# Fitting a helical binder to a charged sheet

How does a protein grip a surface where hydrophobic side chains lie scattered among charges? It has to cover the greasy patches while leaving the nearby polar groups either a partner or access to water. That is the problem posed by the glutamate-rich sheet of our target, a transposase IS200-like domain-containing protein from Bacillaceae.

The target sequence: MSWRDDYKNQNYRSRRVLQIVNDHGDEMEIETISIKDHWHVIITICQEKHPFSEYLAEGIDHKSEKAAARKALKKLYQKAYPNQ

The starting design, a 71-residue minibinder with three helices: MAEEFERDLREMRRTGDYDEEDLDPFSAAVMLAIASISPDSPEGRRQRDRLLDAFLGARRLRRALRREAAA

Predicted starting complex, target first:
Amino acid sequence: MSWRDDYKNQNYRSRRVLQIVNDHGDEMEIETISIKDHWHVIITICQEKHPFSEYLAEGIDHKSEKAAARKALKKLYQKAYPNQ
Amino acid sequence: MAEEFERDLREMRRTGDYDEEDLDPFSAAVMLAIASISPDSPEGRRQRDRLLDAFLGARRLRRALRREAAA
């Protein structure tokens, strides 16, 4: 009962997942959710080569998906590609 | 890095999303739960970290299932 009602009451509007191969050759999955007063983005990298490292970062912004994604991607790259 | 970063950011706005039928509701529910938990307390941060780990596990499973279907 409650989780479904909470889902509707949080004014969930949209969900999107993108898959992009970045300039480092790593596959990124970008998941975005639009909630009533903000955008929430989580981006993951699961490397296809040894050591098969995995990275995740999130970004939140009250104004736009692009701003939330920018925050998430910046944090992600700092973890995955330090000193670049 | 700035050029690389900006190019990747632009690509995130392109069409070519996953079809909705190929997505499970679990990761959306996890994202909603994360969004409801304040990161300002140590307990909230621990709860969010556990949910982020679950999200990553769900992504690993989704990728593994796609690879089996393609083979």

Every structure and binding change here is a computed prediction, not a measurement. Each variant is built on, and compared with, the best design so far, called the baseline. Residues belong to the binder unless marked as the target's.

## Helices 1 and 3

L9 rests against target K66 and R70, while R62 forms a salt bridge with target E31. Does L9P/R62Q impair binding? Yes, predicted binding is impaired, and the binder can no longer be placed with confidence. Proline may disrupt helix 1, and glutamine removes a charge, so either could be responsible.

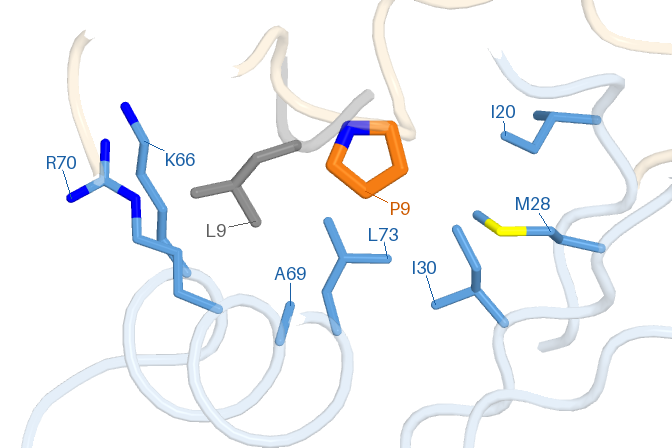
L9P near target K66 and R70, with the old side chain gray, the new one orange and target residues blue. Here and below, any dashes link polar atoms that lie close in one sampled model; the discussion ignores those that don't recur across predictions.

## The start of helix 2

P25 only grazes target R15. Is P25N a gain, a loss or a wash? A predicted gain, and it becomes the baseline. The binder shifts: N25, F5 and D8 meet target Y7, while helix 1 gives up contacts with target R70 and L73. Removing proline's rigid ring may let the binder settle differently.

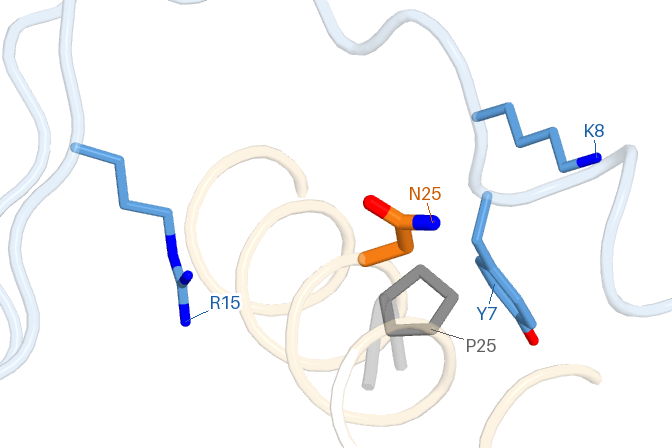
P25N beside target Y7, K8 and R15.

## Across the sheet and its margins

F26 now leans on target Y7, and L56 on target T44 and L56. Would F26M/L56F be expected to raise or lower binding? Lower it, by a wide margin. F56 spreads over more of the sheet, while M26, F5 and D8 trade target Y7 for target W3. The larger ring may fit poorly, or leaving that tyrosine may be costly.

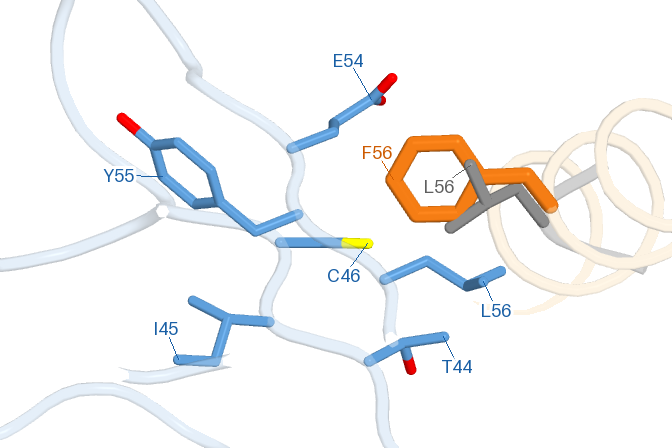
L56F among target T44, C46, E54, Y55 and L56.

L52, in helix 3, lies against target L56 and E58. If we make L52W, do we lose affinity? Yes, predicted affinity falls sharply. Tryptophan also reaches target I42, but F55 loses target T44 and helix 2 slips off target R15 and N11. The bulky ring probably displaces its neighbors.

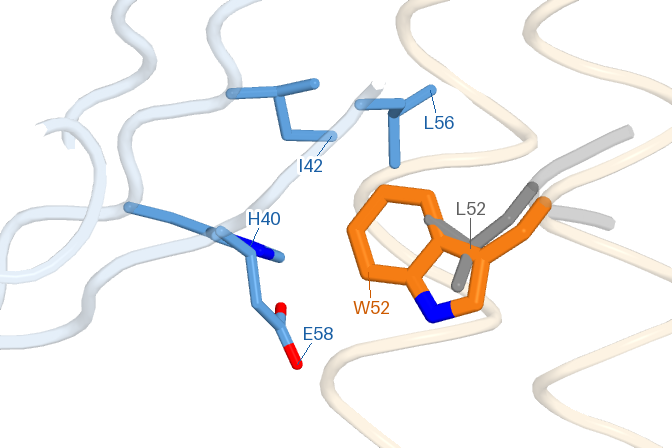
L52W with target H40, I42, L56 and E58.

D24 pairs with target R15, and R66 hydrogen-bonds to target Q19. Does D24M/R66Y do anything to binding at all? Not really: it is predicted to be neutral, so the baseline stays. M24 lies along target R15 and V17 and bonds to the arginine through its backbone, perhaps offsetting the lost salt bridge. Y66 hardly reaches target Q19.

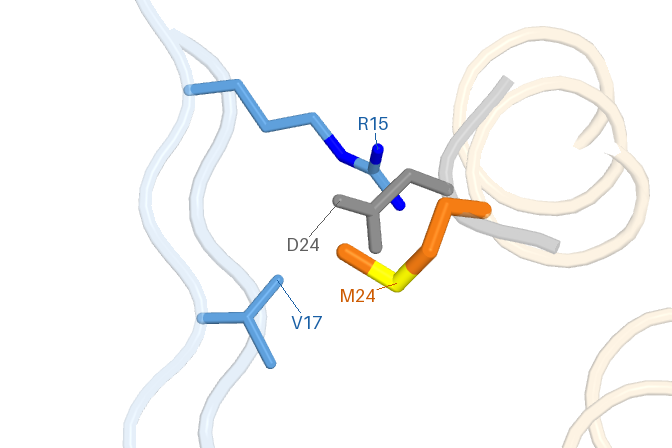
D24M next to target R15 and V17.

R48, in helix 3, makes a salt bridge with target E58. Does R48F impair binding? Yes, modelled binding suffers badly. Phenylalanine still touches the glutamate but cannot balance its charge. With only one replacement involved, the lost charge pair is the likely explanation.

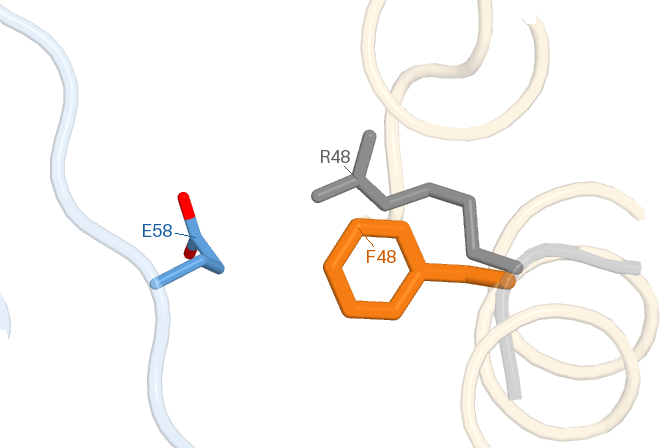
R48F facing target E58.

F26 contacts target Y7, while F55 covers target E31, I42 and T44. A quick check on F26N/F55H: gain, loss or wash? A predicted loss. N26 hydrogen-bonds to target Y7 and H55 to target E31, but of the three packing partners H55 retains only target I42. The new bonds apparently fail to repay the lost hydrophobic surface.

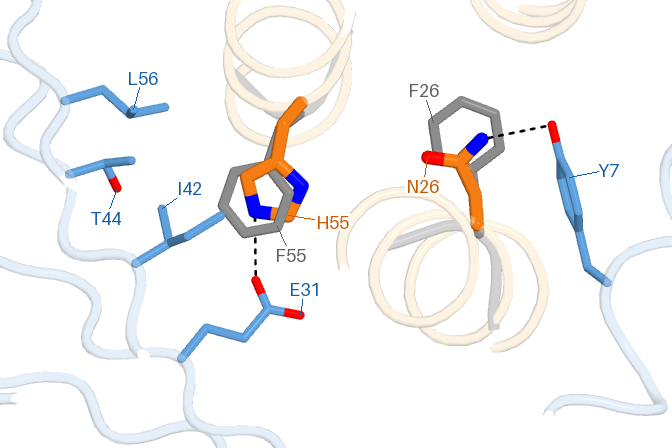
F26N/F55H with target Y7, E31, I42 and T44.

## The middle of helix 2 and its surroundings

L32 nestles among target Q10, N11, Y12, I33 and I35. Should L32Q raise or lower binding? Neither: computed binding is about the same, and leucine stays. Glutamine bonds to target Q10 and the backbone of target N11 but leaves target Y12 and I33. Where loop meets sheet, this looks like an even trade.

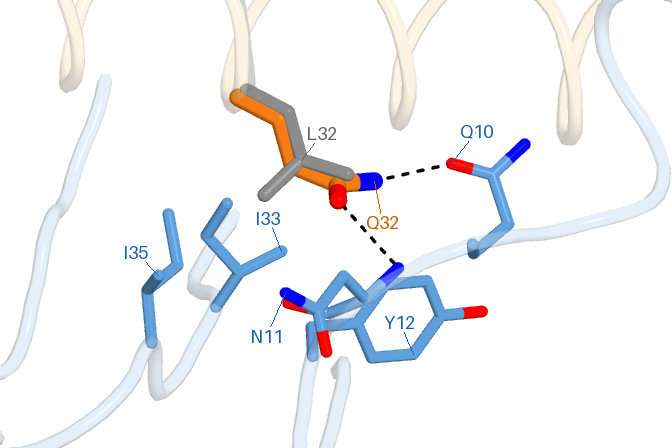
L32Q among target Q10, N11, Y12, I33 and I35.

M31 sits on target E31, I33, H40 and I42, while D40, in a loop, has no lasting contact. If we make M31H/D40A, do we lose affinity? No, we gain predicted affinity, and both replacements carry forward. H31 keeps those neighbors, adds target T32, and hydrogen-bonds to the side chain and backbone of target H40. A40 makes no steady contact, so histidine is the more visible explanation, though its effect is not isolated.

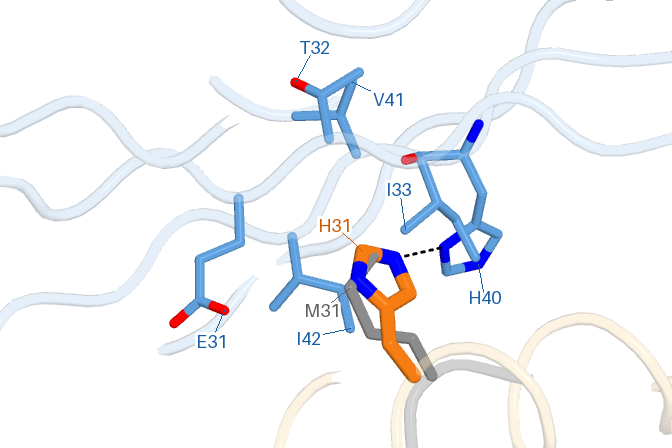
M31H against target E31, T32, I33, H40 and I42.

A35 touches target H40, and F55 still covers target E31, I42 and T44. Does A35F/F55Y change binding at all? Yes, it weakens predicted binding. F35 additionally reaches target I33, I35 and H38, and Y55 bonds to target E31, but R62 loses its salt bridge to that glutamate. The extra bulk may disturb more than it contributes.

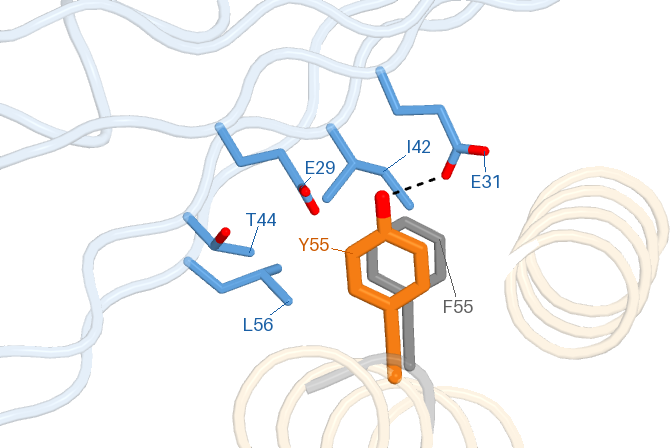
F55Y with target E29, E31, I42 and T44.

## The edges of the interface

M12 touches target W3, and F26 touches target Y7. Does M12Y/F26V impair binding? No, modelled binding is left intact, and the baseline is unchanged. Y12 bonds to target R4, while V26, F5 and D8 move from target Y7 to target W3. A similar switch accompanies F26M/L56F, which suggests that the switch alone does not explain that variant's large loss.

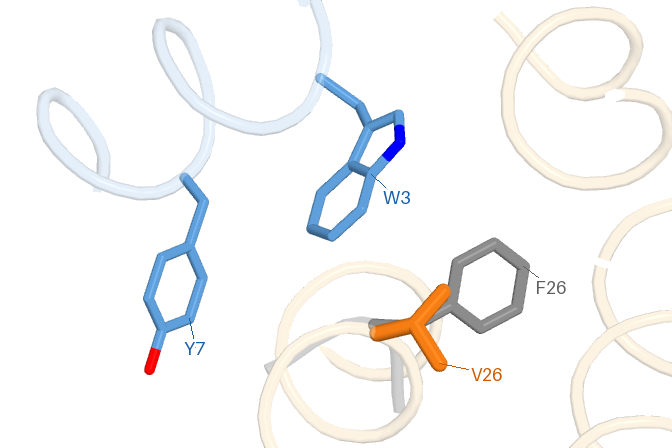
F26V beside target W3 and Y7.

R60 and R66 form salt bridges with target E54 and E29, respectively. Is R60K/R66Y a gain, a loss or a wash? A predicted wash, and neither is kept. Lysine preserves the bridge to target E54 and touches target C46, while Y66 just brushes target Q19. With two neutral variants containing R66Y, this arginine appears dispensable.

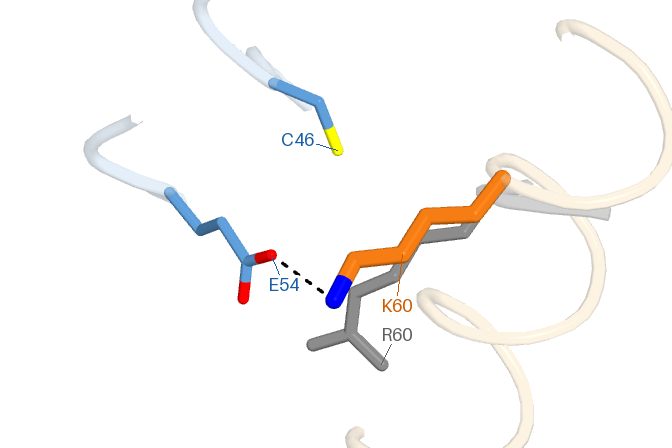
R60K near target C46 and E54.

## Where helices 2 and 3 meet the sheet

N25 rests on target Y7, and H31 combines packing with hydrogen bonds to target H40. Would N25W/H31L be expected to raise or lower binding? Lower it, substantially. W25 contacts target K8 instead, and L31 holds only target I33 and I42. Leucine cannot supply histidine's hydrogen bonds, a plausible cost, although the tryptophan may share the blame.

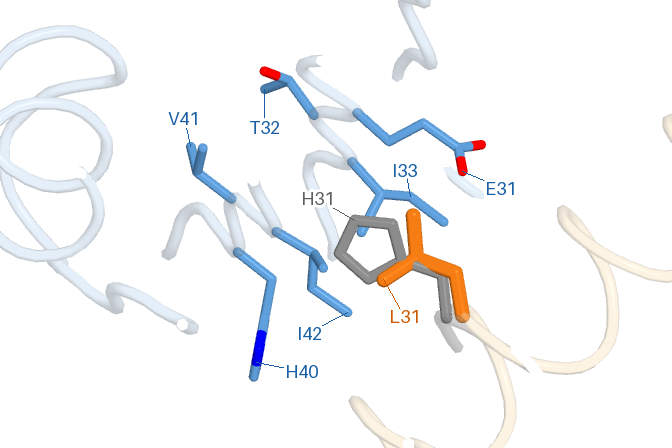
H31L with target E31, I33, H40 and I42.

L52 contacts target L56 and E58, a turn away from F55 on target E31, I42 and T44. If we make L52I/F55V, do we lose affinity? Yes, computed affinity falls. Both new side chains touch only target L56, and H31 loses its bond to the target backbone. Valine is probably too short to fill the ring's place.

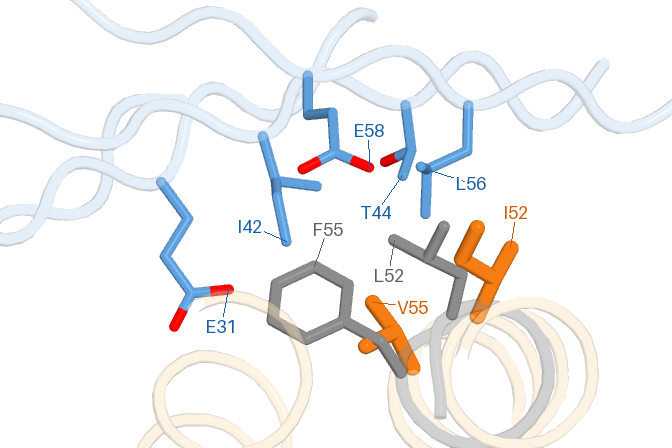
L52I/F55V over target E31, I42, T44, L56 and E58.

L52 has those same neighbors, while R59 lies across target E29, T44 and C46, bonding to the threonine and the backbone of target E27. Does L52I/R59K do anything to binding? Yes, it strengthens predicted binding, and the pair joins the baseline. I52 again touches only target L56, but K59 forms salt bridges with target E29 and E31. Lysine may place its charge better between them, though neither replacement is tested alone.

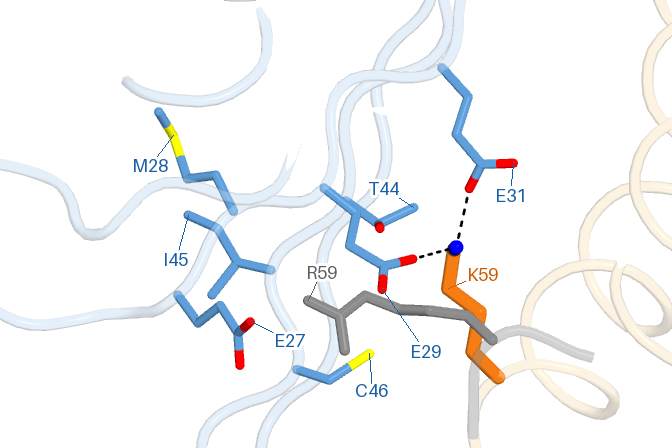
R59K among target E27, E29, E31, T44 and C46.

A35 meets target H40, and F55 now spans target E31, I42, T44 and L56. Does A35Y/F55M impair binding? Yes, binding is predicted to weaken. Y35 adds contacts with target I35 and H38, including a hydrogen bond to the latter, but M55 keeps only target I42 and L56. Reduced coverage at 55 or excess bulk at 35 could account for it.

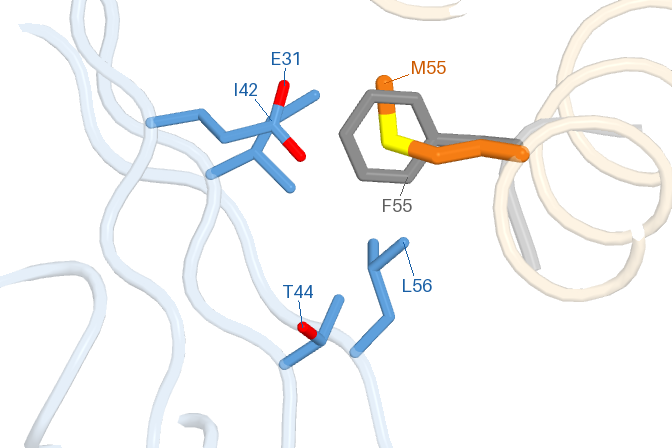
F55M facing target E31, I42, T44 and L56.

## The target's N-terminal helix and loop

E4 scarcely reaches target Y7, while A29 rests against target Y7 and Q10. A quick check on E4R/A29G: gain, loss or wash? A computed gain, and both are kept. R4 hydrogen-bonds to target Y7, and the backbones of G29 and N25 bond to target Q10. Removing a methyl group may let the loop approach, but the arginine could matter just as much.

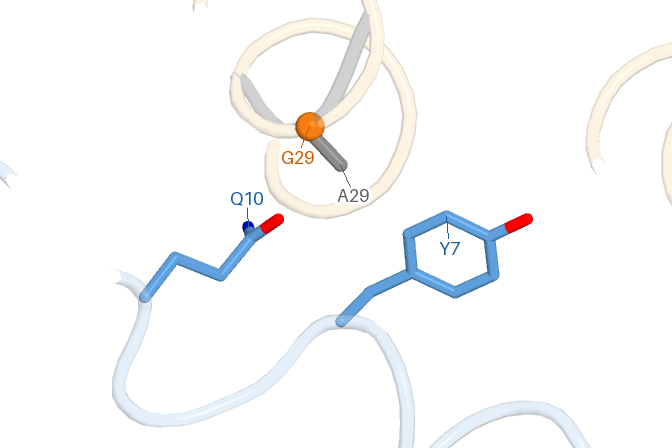
A29G beside target Y7 and Q10.

## The central strands

H31 bonds to target H40, and K59 bridges target E29 and E31. Relative to the baseline, should H31R/K59R raise or lower binding? It lowers predicted binding greatly. R31 pairs with target E31 and bonds to the target backbone, but loses the side-chain bond to target H40. R59 bridges only to target E29. The longer side chains may fit these spaces poorly despite their suitable charge.

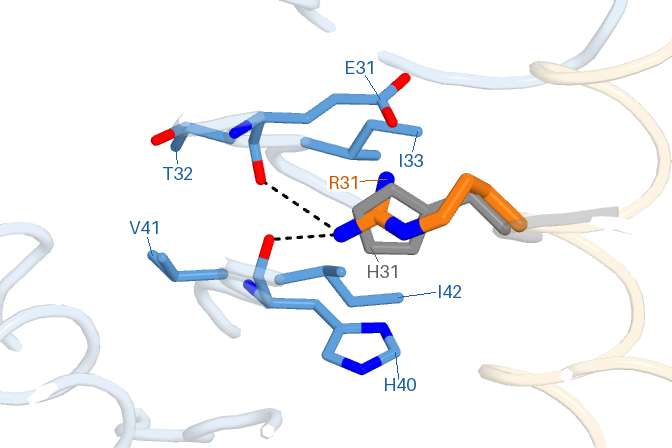
H31R against target E31, I33, H40 and I42.

Binder L56 touches target L56, and R62 now pairs with target E29. If we make L56P/R62K, do we lose affinity? Yes, modelled affinity drops steeply. P56 only skims the sheet, K62 finds no steady partner, and the salt bridges from D24 and R67 disappear. Proline within helix 3 may distort it, though the lysine's share is unknown.

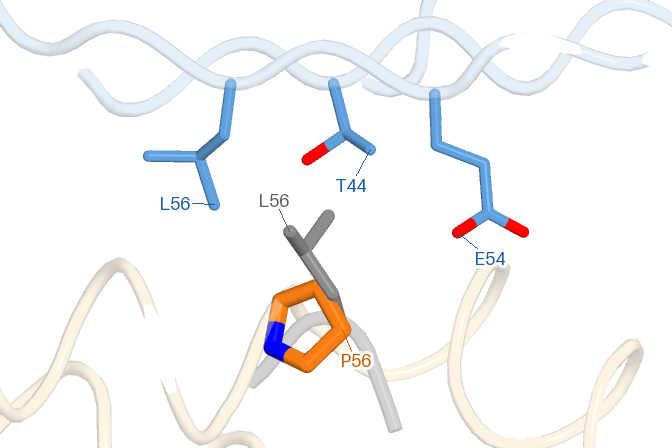
L56P near target T44, E54 and L56.

## What this target wants

The best design carries E4R/P25N/A29G/M31H/D40A/L52I/R59K. Its interface is confidently modelled, and it is predicted to bind far better than the starting design.

Its sequence: MAERFERDLREMRRTGDYDEEDLDNFSAGVHLAIASISPASPEGRRQRDRLIDAFLGAKRLRRALRREAAA

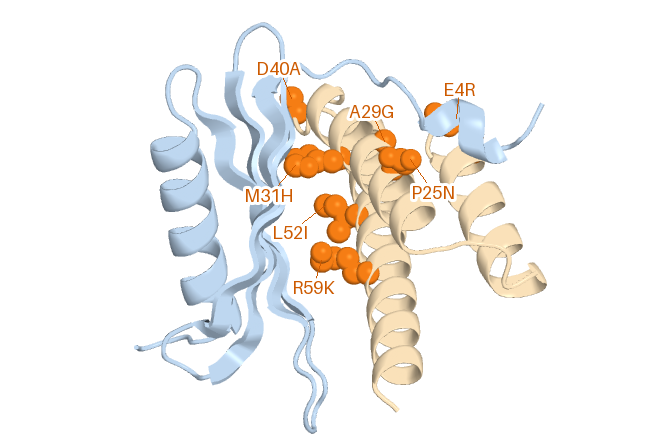
The final complex, with the target pale blue, the binder pale orange and side chains that differ from the start as orange spheres.

At the center of the sheet, the predictions favor closely fitted side chains: a histidine at 31 that both packs and hydrogen-bonds to target H40, a phenylalanine at 55 over target I42, and medium-sized aliphatic residues at 52 and 56 against target L56. Every variant replacing F55 fares worse, although each also carries a second replacement.

Around that center, they favor positive charges facing the target's glutamates, notably R48 at target E58 and K59 between target E29 and E31. Near target Y7 and Q10, they favor asparagine at 25 and the combination of arginine at 4 with glycine at 29. Positions 12, 24, 26, 32, 60 and 66 appear more forgiving.

The predictions argue against tryptophan at 52 and against swapping the charge at 48 for a hydrophobic ring. With less certainty, they also disfavor proline inside helices, large aromatics at 35, and leucine or arginine at 31. On this surface, a side chain that touches more of the target is not necessarily expected to bind better, because the contacts around it have to survive too.